Scientist: The target is an IPT/TIG domain-containing protein from Betaproteobacteria, possibly a single domain of it: MNFLKLRRVVWATLFVCGTAMAAPHASVPSVATVGRPVAVTGGGFNPGALISVRVTGPGDTVSMAAVVVAADGSLTHTLVVAQDGAHRVQLLLADGSAATPELLFQATR

The starting design is a 70-residue minibinder: MEEIKRRTRKVFQEIKNILEEHPTEKTLNLLDWYETFKEVFRKAKTESLLEQVFKHSEYLYNELRKIVAQ

A model of the two together, with the target as the first chain:
């Protein structure tokens, strides 16, 4: 078997459409109300994956949660904050690395 | 499948030990996160999800160790 011919066949068959769909993404409303539900939504995740949610609030307060990605690669997580001010939301992979860019919102009374 | 479950239960025991020995505001803020991992572990049907529960639980354990070391 010719090694070079095998390499060329593998290369040609690896044309893949849809590569633009690889990156997970998420969003949150930029303004939220203290004590009222805030929806974090996203897509492009591996279906069935476990994602941790870190919320950092005023005074560097931290709370943690987790969510399982839906069969269509989407996720939704509802959070309620107790303090007005700036909040940061980070979705995390199993190793603690960022799954998405950090999300920011301001909570008001 | 049985090996990853055994390793995960061991991590859960270590987390439980820290929470019992150091029941502070900071460590107990992570209790719901831990409880979620236990629930996902109980329901998991695939080795892939079990592997992720294991890795997330190791991350939680390391975060608890950082809190206690302060």
């Amino acid at each position: 078997m010719n090694f070079l011919k095998l390499r060329r066949v593998v290369w040609a068959t690896l044309f893949v459409c849809g590569t633009a769909m690889a990156a997970p993404h998420a969003s949150v409303p930029s303004v939220a109300t203290v004590g009222r539900p805030v929806a974090v939504t996203g897509g492009g995740f591996n279906p069935g994956a476990l994602i941790s949610v870190r919320v950092t609030g005023p005074g560097d307060t931290v709370s943690m949660a987790a969510v399982v990605v839906a069969a269509d690669g989407s996720l939704t997580h509802t959070l309620v904050v107790a303090q007005d001010g700036a909040h940061r939301v980070q979705l995390l992979l199993a190793d603690g690395s960022a799954a998405t860019p950090e999300l920011l919102f301001q909570a008001t009374r | 499948m049985e090996e990853i479950k055994r390793r995960t239960r061991k991590v859960f025991q270590e987390i439980k030990n820290i929470l019992e020995e150091h029941p502070t505001e900071k460590t107990l803020n992570l209790l719901d996160w831990y409880e979620t991992f236990k629930e996902v572990f109980r329901k998991a049907k695939t080795e892939s999800l079990l592997e992720q529960v294991f890795k997330h639980s190791e991350y939680l354990y390391n975060e608890l160790r950082k809190i206690v070391a302060q």

Where do they meet?

Colleague: The binder's second and third helices lie against target strands carrying Leu50, Ser52, Met64 and Ala66, and reach the loop around Ala94. Nothing here is measured; every structure and every effect on binding is a model's prediction.

Scientist: Call the best design so far the parent. Binder Val40, in helix 2, grazes target Leu50 and Val68. Is V40F tolerated without loss of affinity?

Colleague: No, predicted affinity is lost. The ring rests against target Leu50, Ala66 and Val68, but binder Trp33 leaves target Ala65. The extra bulk may shift how the helix sits.

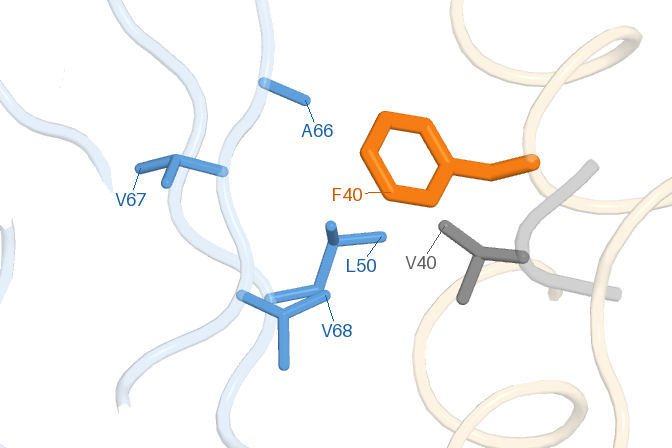
V40F beside target Leu50, Ala66, Val67 and Val68, with the old side chain gray, the new one orange and target residues blue. Only one of the repeated predictions is pictured each time, with dashes for its possible hydrogen bonds; a bond that most other predictions lack is treated as absent in the text.

Scientist: Binder Trp33 and His56 both hydrogen-bond to target Ser52. The tryptophan also covers target Met64 and Ala65, while the histidine bonds to the target's Leu50 backbone and touches Ile51, Leu93 and Ala94. Would W33Q+H56L strengthen the grip?

Colleague: No, the predicted grip is far weaker. No reliable bound arrangement emerges, so there are no contacts to interpret. Removing both rings may strip out the middle of the interface, but neither mutation can be blamed alone.

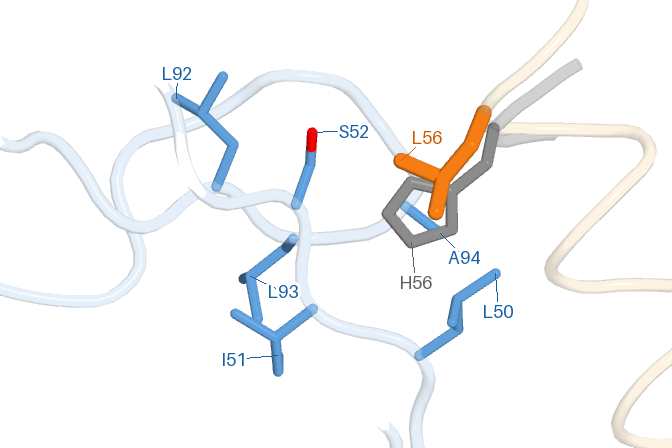
H56L among target Leu50, Ile51, Ser52, Leu92, Leu93 and Ala94.

Scientist: Binder Gln52, in helix 3, touches target Ala49 and hydrogen-bonds to the Leu50 backbone. Which direction does affinity move with Q52T?

Colleague: Downward, in the prediction. Threonine touches target Leu50 without the hydrogen bond, and binder His56 loses target Leu93. The shorter side chain probably cannot reach that backbone.

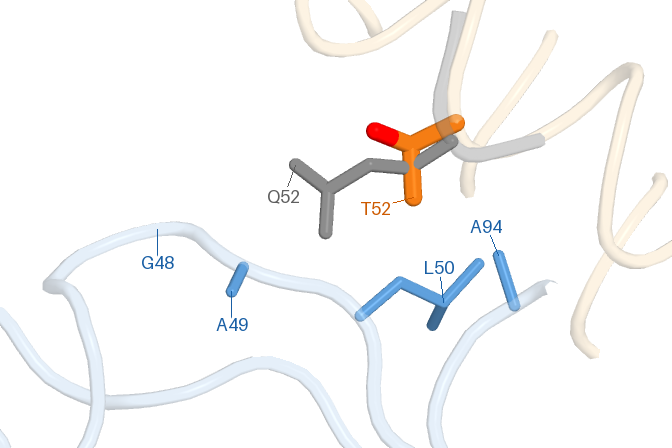
Q52T near target Gly48, Ala49, Leu50 and Ala94.

Scientist: Binder Phe37 lies against target Leu50 and Ala66, and binder Val53 just brushes that leucine. In what direction, if any, would F37Y+V53I move binding?

Colleague: Steeply downward, as modelled. The isoleucine presses on target Leu50, while the tyrosine leaves it and hydrogen-bonds to target Ser52. Binder Trp33 loses its own bond to that serine, suggesting competition, though the two mutations aren't separated.

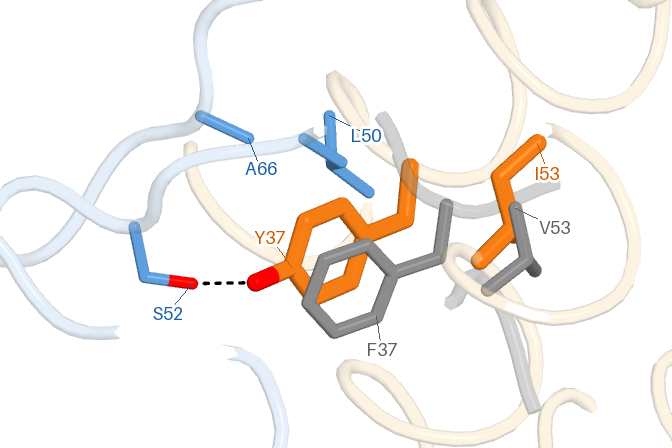
F37Y+V53I with target Leu50, Ser52 and Ala66.

Scientist: Binder Leu49, in helix 3, has only glancing contact with target Gly48 and Leu50. Is L49V tolerated?

Colleague: No, computed affinity falls. Valine has no lasting target contact, and binder Tyr59 loses target Gly96, despite new contacts elsewhere. Leucine may help seat the helices.

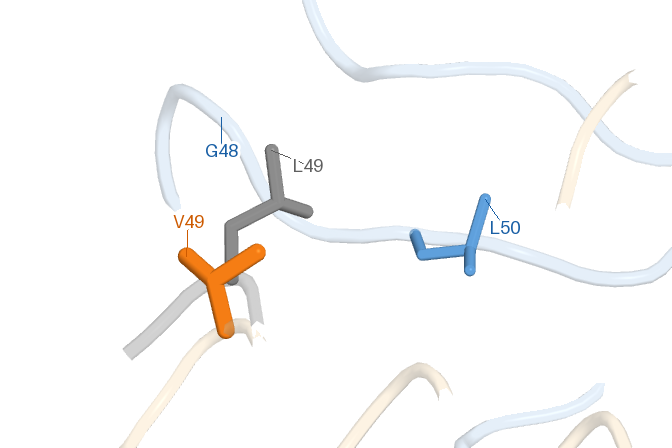
L49V beside target Gly48 and Leu50.

Scientist: Back at binder Gln52, with its Ala49 contact and Leu50 backbone bond on the target, would Q52R tighten the grip?

Colleague: No, it is predicted to weaken it greatly. Arginine keeps the alanine contact but loses the bond, as threonine does. Glutamine's length and amide seem well matched to this strand.

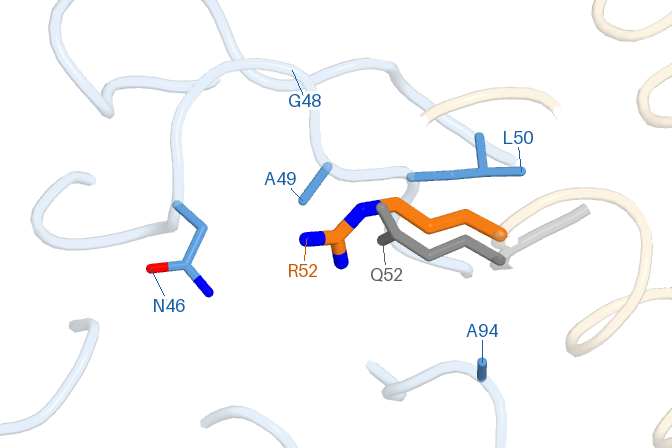
Q52R near target Asn46, Gly48, Ala49, Leu50 and Ala94.

Scientist: Binder Thr27, in helix 2, makes no consistent target contact, while His56, in helix 3, hydrogen-bonds to target Leu50 and Ser52. Which way does affinity go with T27I+H56M?

Colleague: Upward, by prediction, and this mutant becomes the parent. Binder Ile27 stays off the target. Met56 lies against target Leu50, Ser52 and Ala94, its backbone bonding to that of Ala94. A flexible, nonpolar chain may fit well enough to offset histidine's lost bonds, although T27I could contribute indirectly.

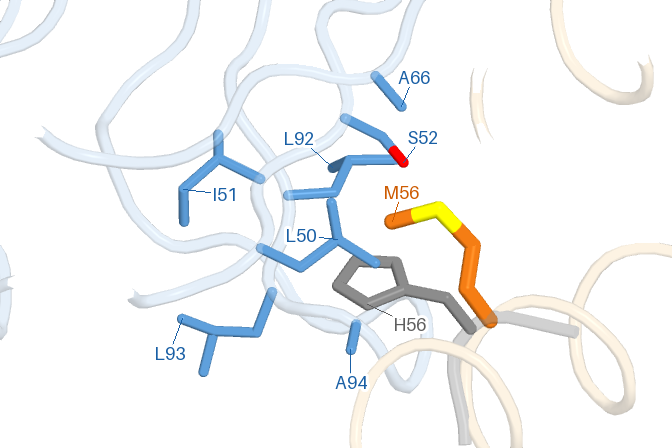
H56M among target Leu50, Ile51, Ser52, Ala66, Leu92, Leu93 and Ala94.

Scientist: In this parent, Leu49 still skims target Gly48 and Leu50. Is L49Y tolerated without losing affinity?

Colleague: No, the expected loss is large. Tyrosine only grazes those residues and target Val68. Contacts appear elsewhere, but binder Val40 loses target Val68, and binder Gln52 no longer rests against target Ala49 and Leu50. The ring may crowd this end of the interface.

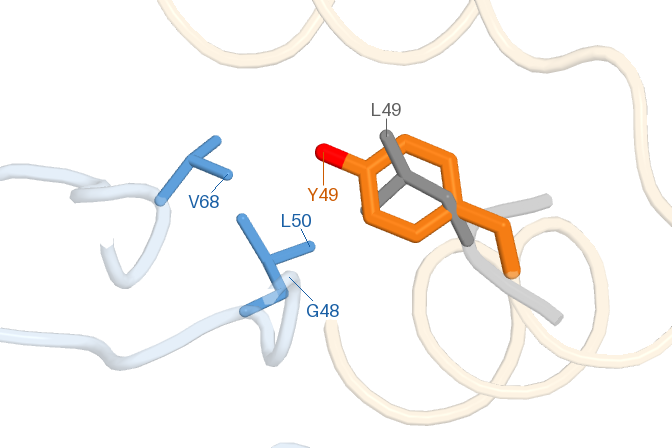
L49Y beside target Gly48, Leu50 and Val68.

Scientist: Binder Asn29, in helix 2, hardly reaches target Val62. Would N29F strengthen binding?

Colleague: No, modelled binding is much weaker. Phenylalanine covers target Val62 and Met64, but binder Val40 comes away from target Leu50 and Val68. A gain at one end of the helix may tilt the other end off.

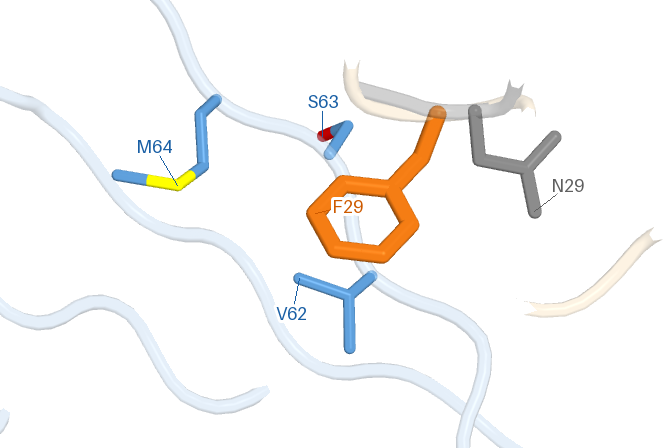
N29F with target Val62, Ser63 and Met64.

Scientist: So the parent's Val40 now sits against target Leu50 and Val68. Which direction does affinity move with V40S?

Colleague: Far downward, according to the model. Serine scarcely reaches target Leu50 and loses Val68. Taken with V40F, this suggests that the hydrophobic patch suits a modestly sized nonpolar side chain.

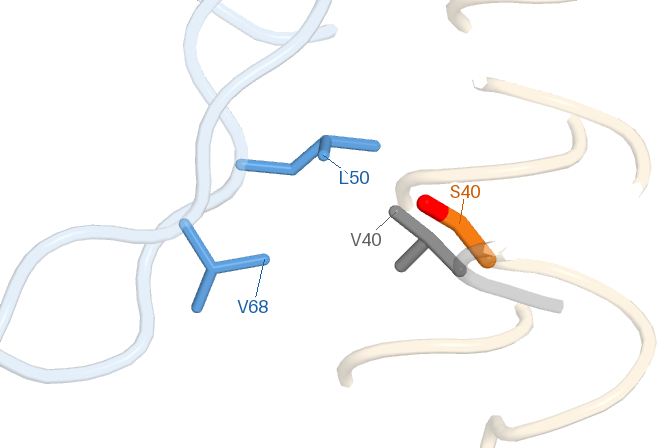
V40S beside target Leu50 and Val68.

Scientist: Binder Tyr59, in helix 3, leans on target Leu92, Asp95 and Gly96. In what direction, if any, would Y59Q move binding?

Colleague: Upward, as computed, so Y59Q joins the parent. Glutamine hydrogen-bonds to the backbone of target Ala94 and Asp95. Some helix 3 contacts go, but binder Trp33 and Thr36 gain bonds to the target backbone at Met64 and Ala66, respectively. The loop may be better served by an amide than a ring.

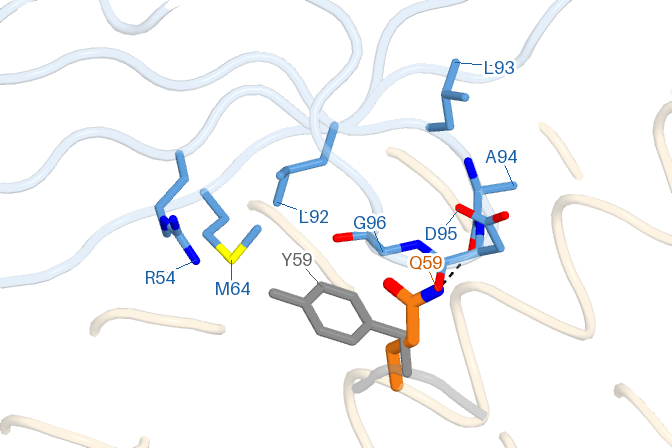
Y59Q near target Arg54, Met64 and Leu92 through Gly96.

Scientist: Binder Leu30 contacts target Met64, and binder Val53 now rests on target Leu50. Is L30I+V53A tolerated?

Colleague: No, predicted affinity drops sharply. Isoleucine merely brushes target Val62, and alanine hardly reaches target Leu50. Binder Trp33 and Thr36 also lose their bonds to target Ser52 and Ala66. Poorer hydrophobic packing is a likely cause, but either mutation could be responsible.

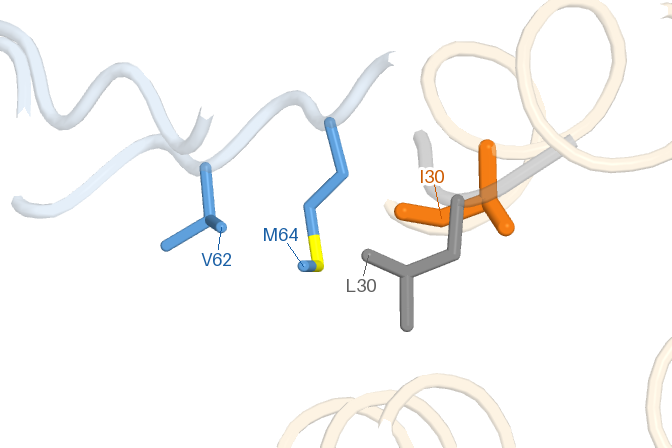
L30I with target Val62 and Met64.

Scientist: Binder Thr36, in helix 2, touches target Ala66 and bonds to its backbone. Would T36D strengthen the grip?

Colleague: Yes, predicted binding strengthens, and the parent takes on T36D. Aspartate makes the same contacts, so those don't explain the gain, though a carboxylate may accept a backbone hydrogen bond better. Elsewhere, binder Trp33 settles against target Ser52, and binder Lys55 and Met56 against target Ala94, while binder Gln59 loses its bond to that alanine.

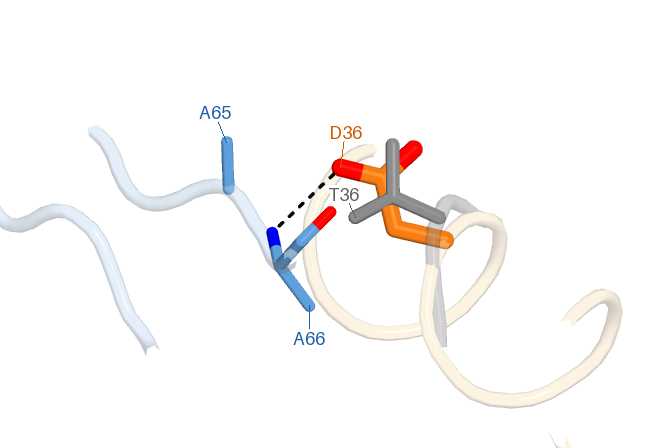
T36D beside target Ala65 and Ala66.

Scientist: With binder Leu49 still lightly touching target Gly48 and Leu50, where does L49D take affinity?

Colleague: A long way down, in the model. Aspartate holds no steady contact, and binder Trp33 and Asp36 lose their bonds to target Ser52 and Ala66. Smaller, larger and charged replacements all fare worse, so leucine perhaps supports the binder's own packing.

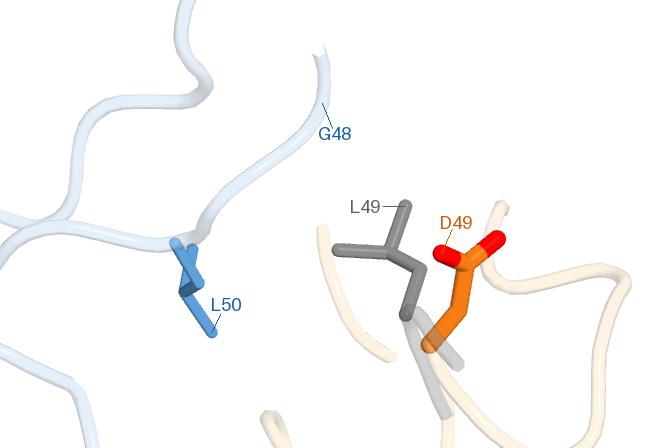
L49D near target Gly48 and Leu50.

Scientist: Binder Met56 nestles against target Leu50, Ile51, Ser52 and Ala94. In what direction, if any, would M56Y move binding?

Colleague: Sharply downward, by prediction. Tyrosine makes hydrogen bonds to the target backbone at Leu50, Ser52 and Leu92 through Ala94, yet loses target Ile51, and binder Gln59 loses its bond to target Asp95. The contacts don't readily explain so large a drop; the rigid ring may fit poorly.

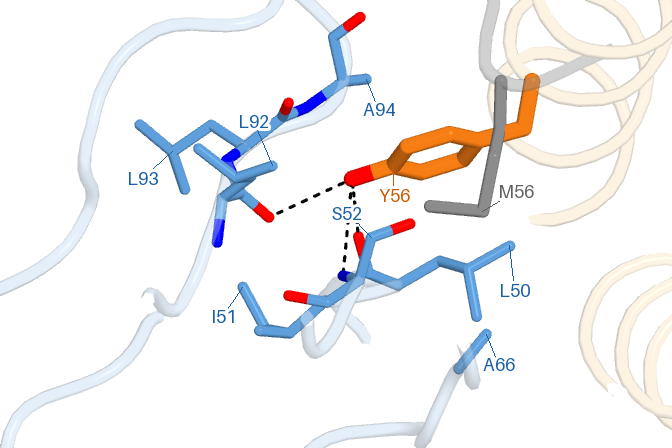
M56Y among target Leu50, Ile51, Ser52, Ala66, Leu92, Leu93 and Ala94.

Scientist: Is M56W tolerated, replacing that same methionine between the target's Leu50 strand and Ala94?

Colleague: No, expected affinity is far lower. The model cannot place this mutant with confidence. Tryptophan is plausibly too bulky for the space.

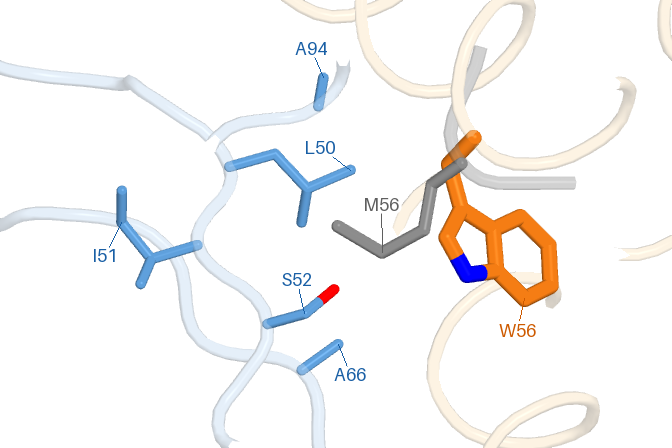
M56W with target Leu50, Ile51, Ser52, Ala66 and Ala94.

Scientist: Which design comes out best overall?

Colleague: The one carrying T27I+T36D+H56M+Y59Q. It is predicted to bind far better than the start, with a confidently modelled interface: MEEIKRRTRKVFQEIKNILEEHPTEKILNLLDWYEDFKEVFRKAKTESLLEQVFKMSEQLYNELRKIVAQ

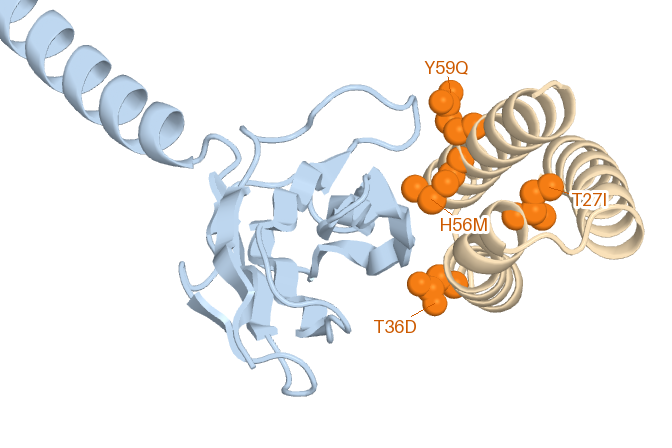
The whole final complex, with the target pale blue, the binder pale orange and side chains that differ from the start as orange spheres.

Scientist: What does this target want from a binder?

Colleague: The predictions favor closely fitted nonpolar packing, bordered by hydrogen bonds to the target's backbone. On the binder, that means Trp33 spanning target Met64 to Ala66 and bonding to Ser52, with flexible Met56 between the target's Leu50 strand and Ala94. Binder Leu30 covers target Met64, compact Val40 and Val53 meet target Leu50, and binder Lys55 rests on target Ala94. For backbone bonds, they favor binder Asp36, Gln52 and Gln59, facing target Ala66, Leu50 and Asp95, respectively.

They also favor keeping binder Leu49, despite its light contact. They disfavor large aromatic replacements at binder positions 29, 40, 49 and 56, a small polar residue at 40, and changes at 52 that give up the backbone bond. Added contacts alone are a poor guide, since a local gain often comes with a loss elsewhere along the helices.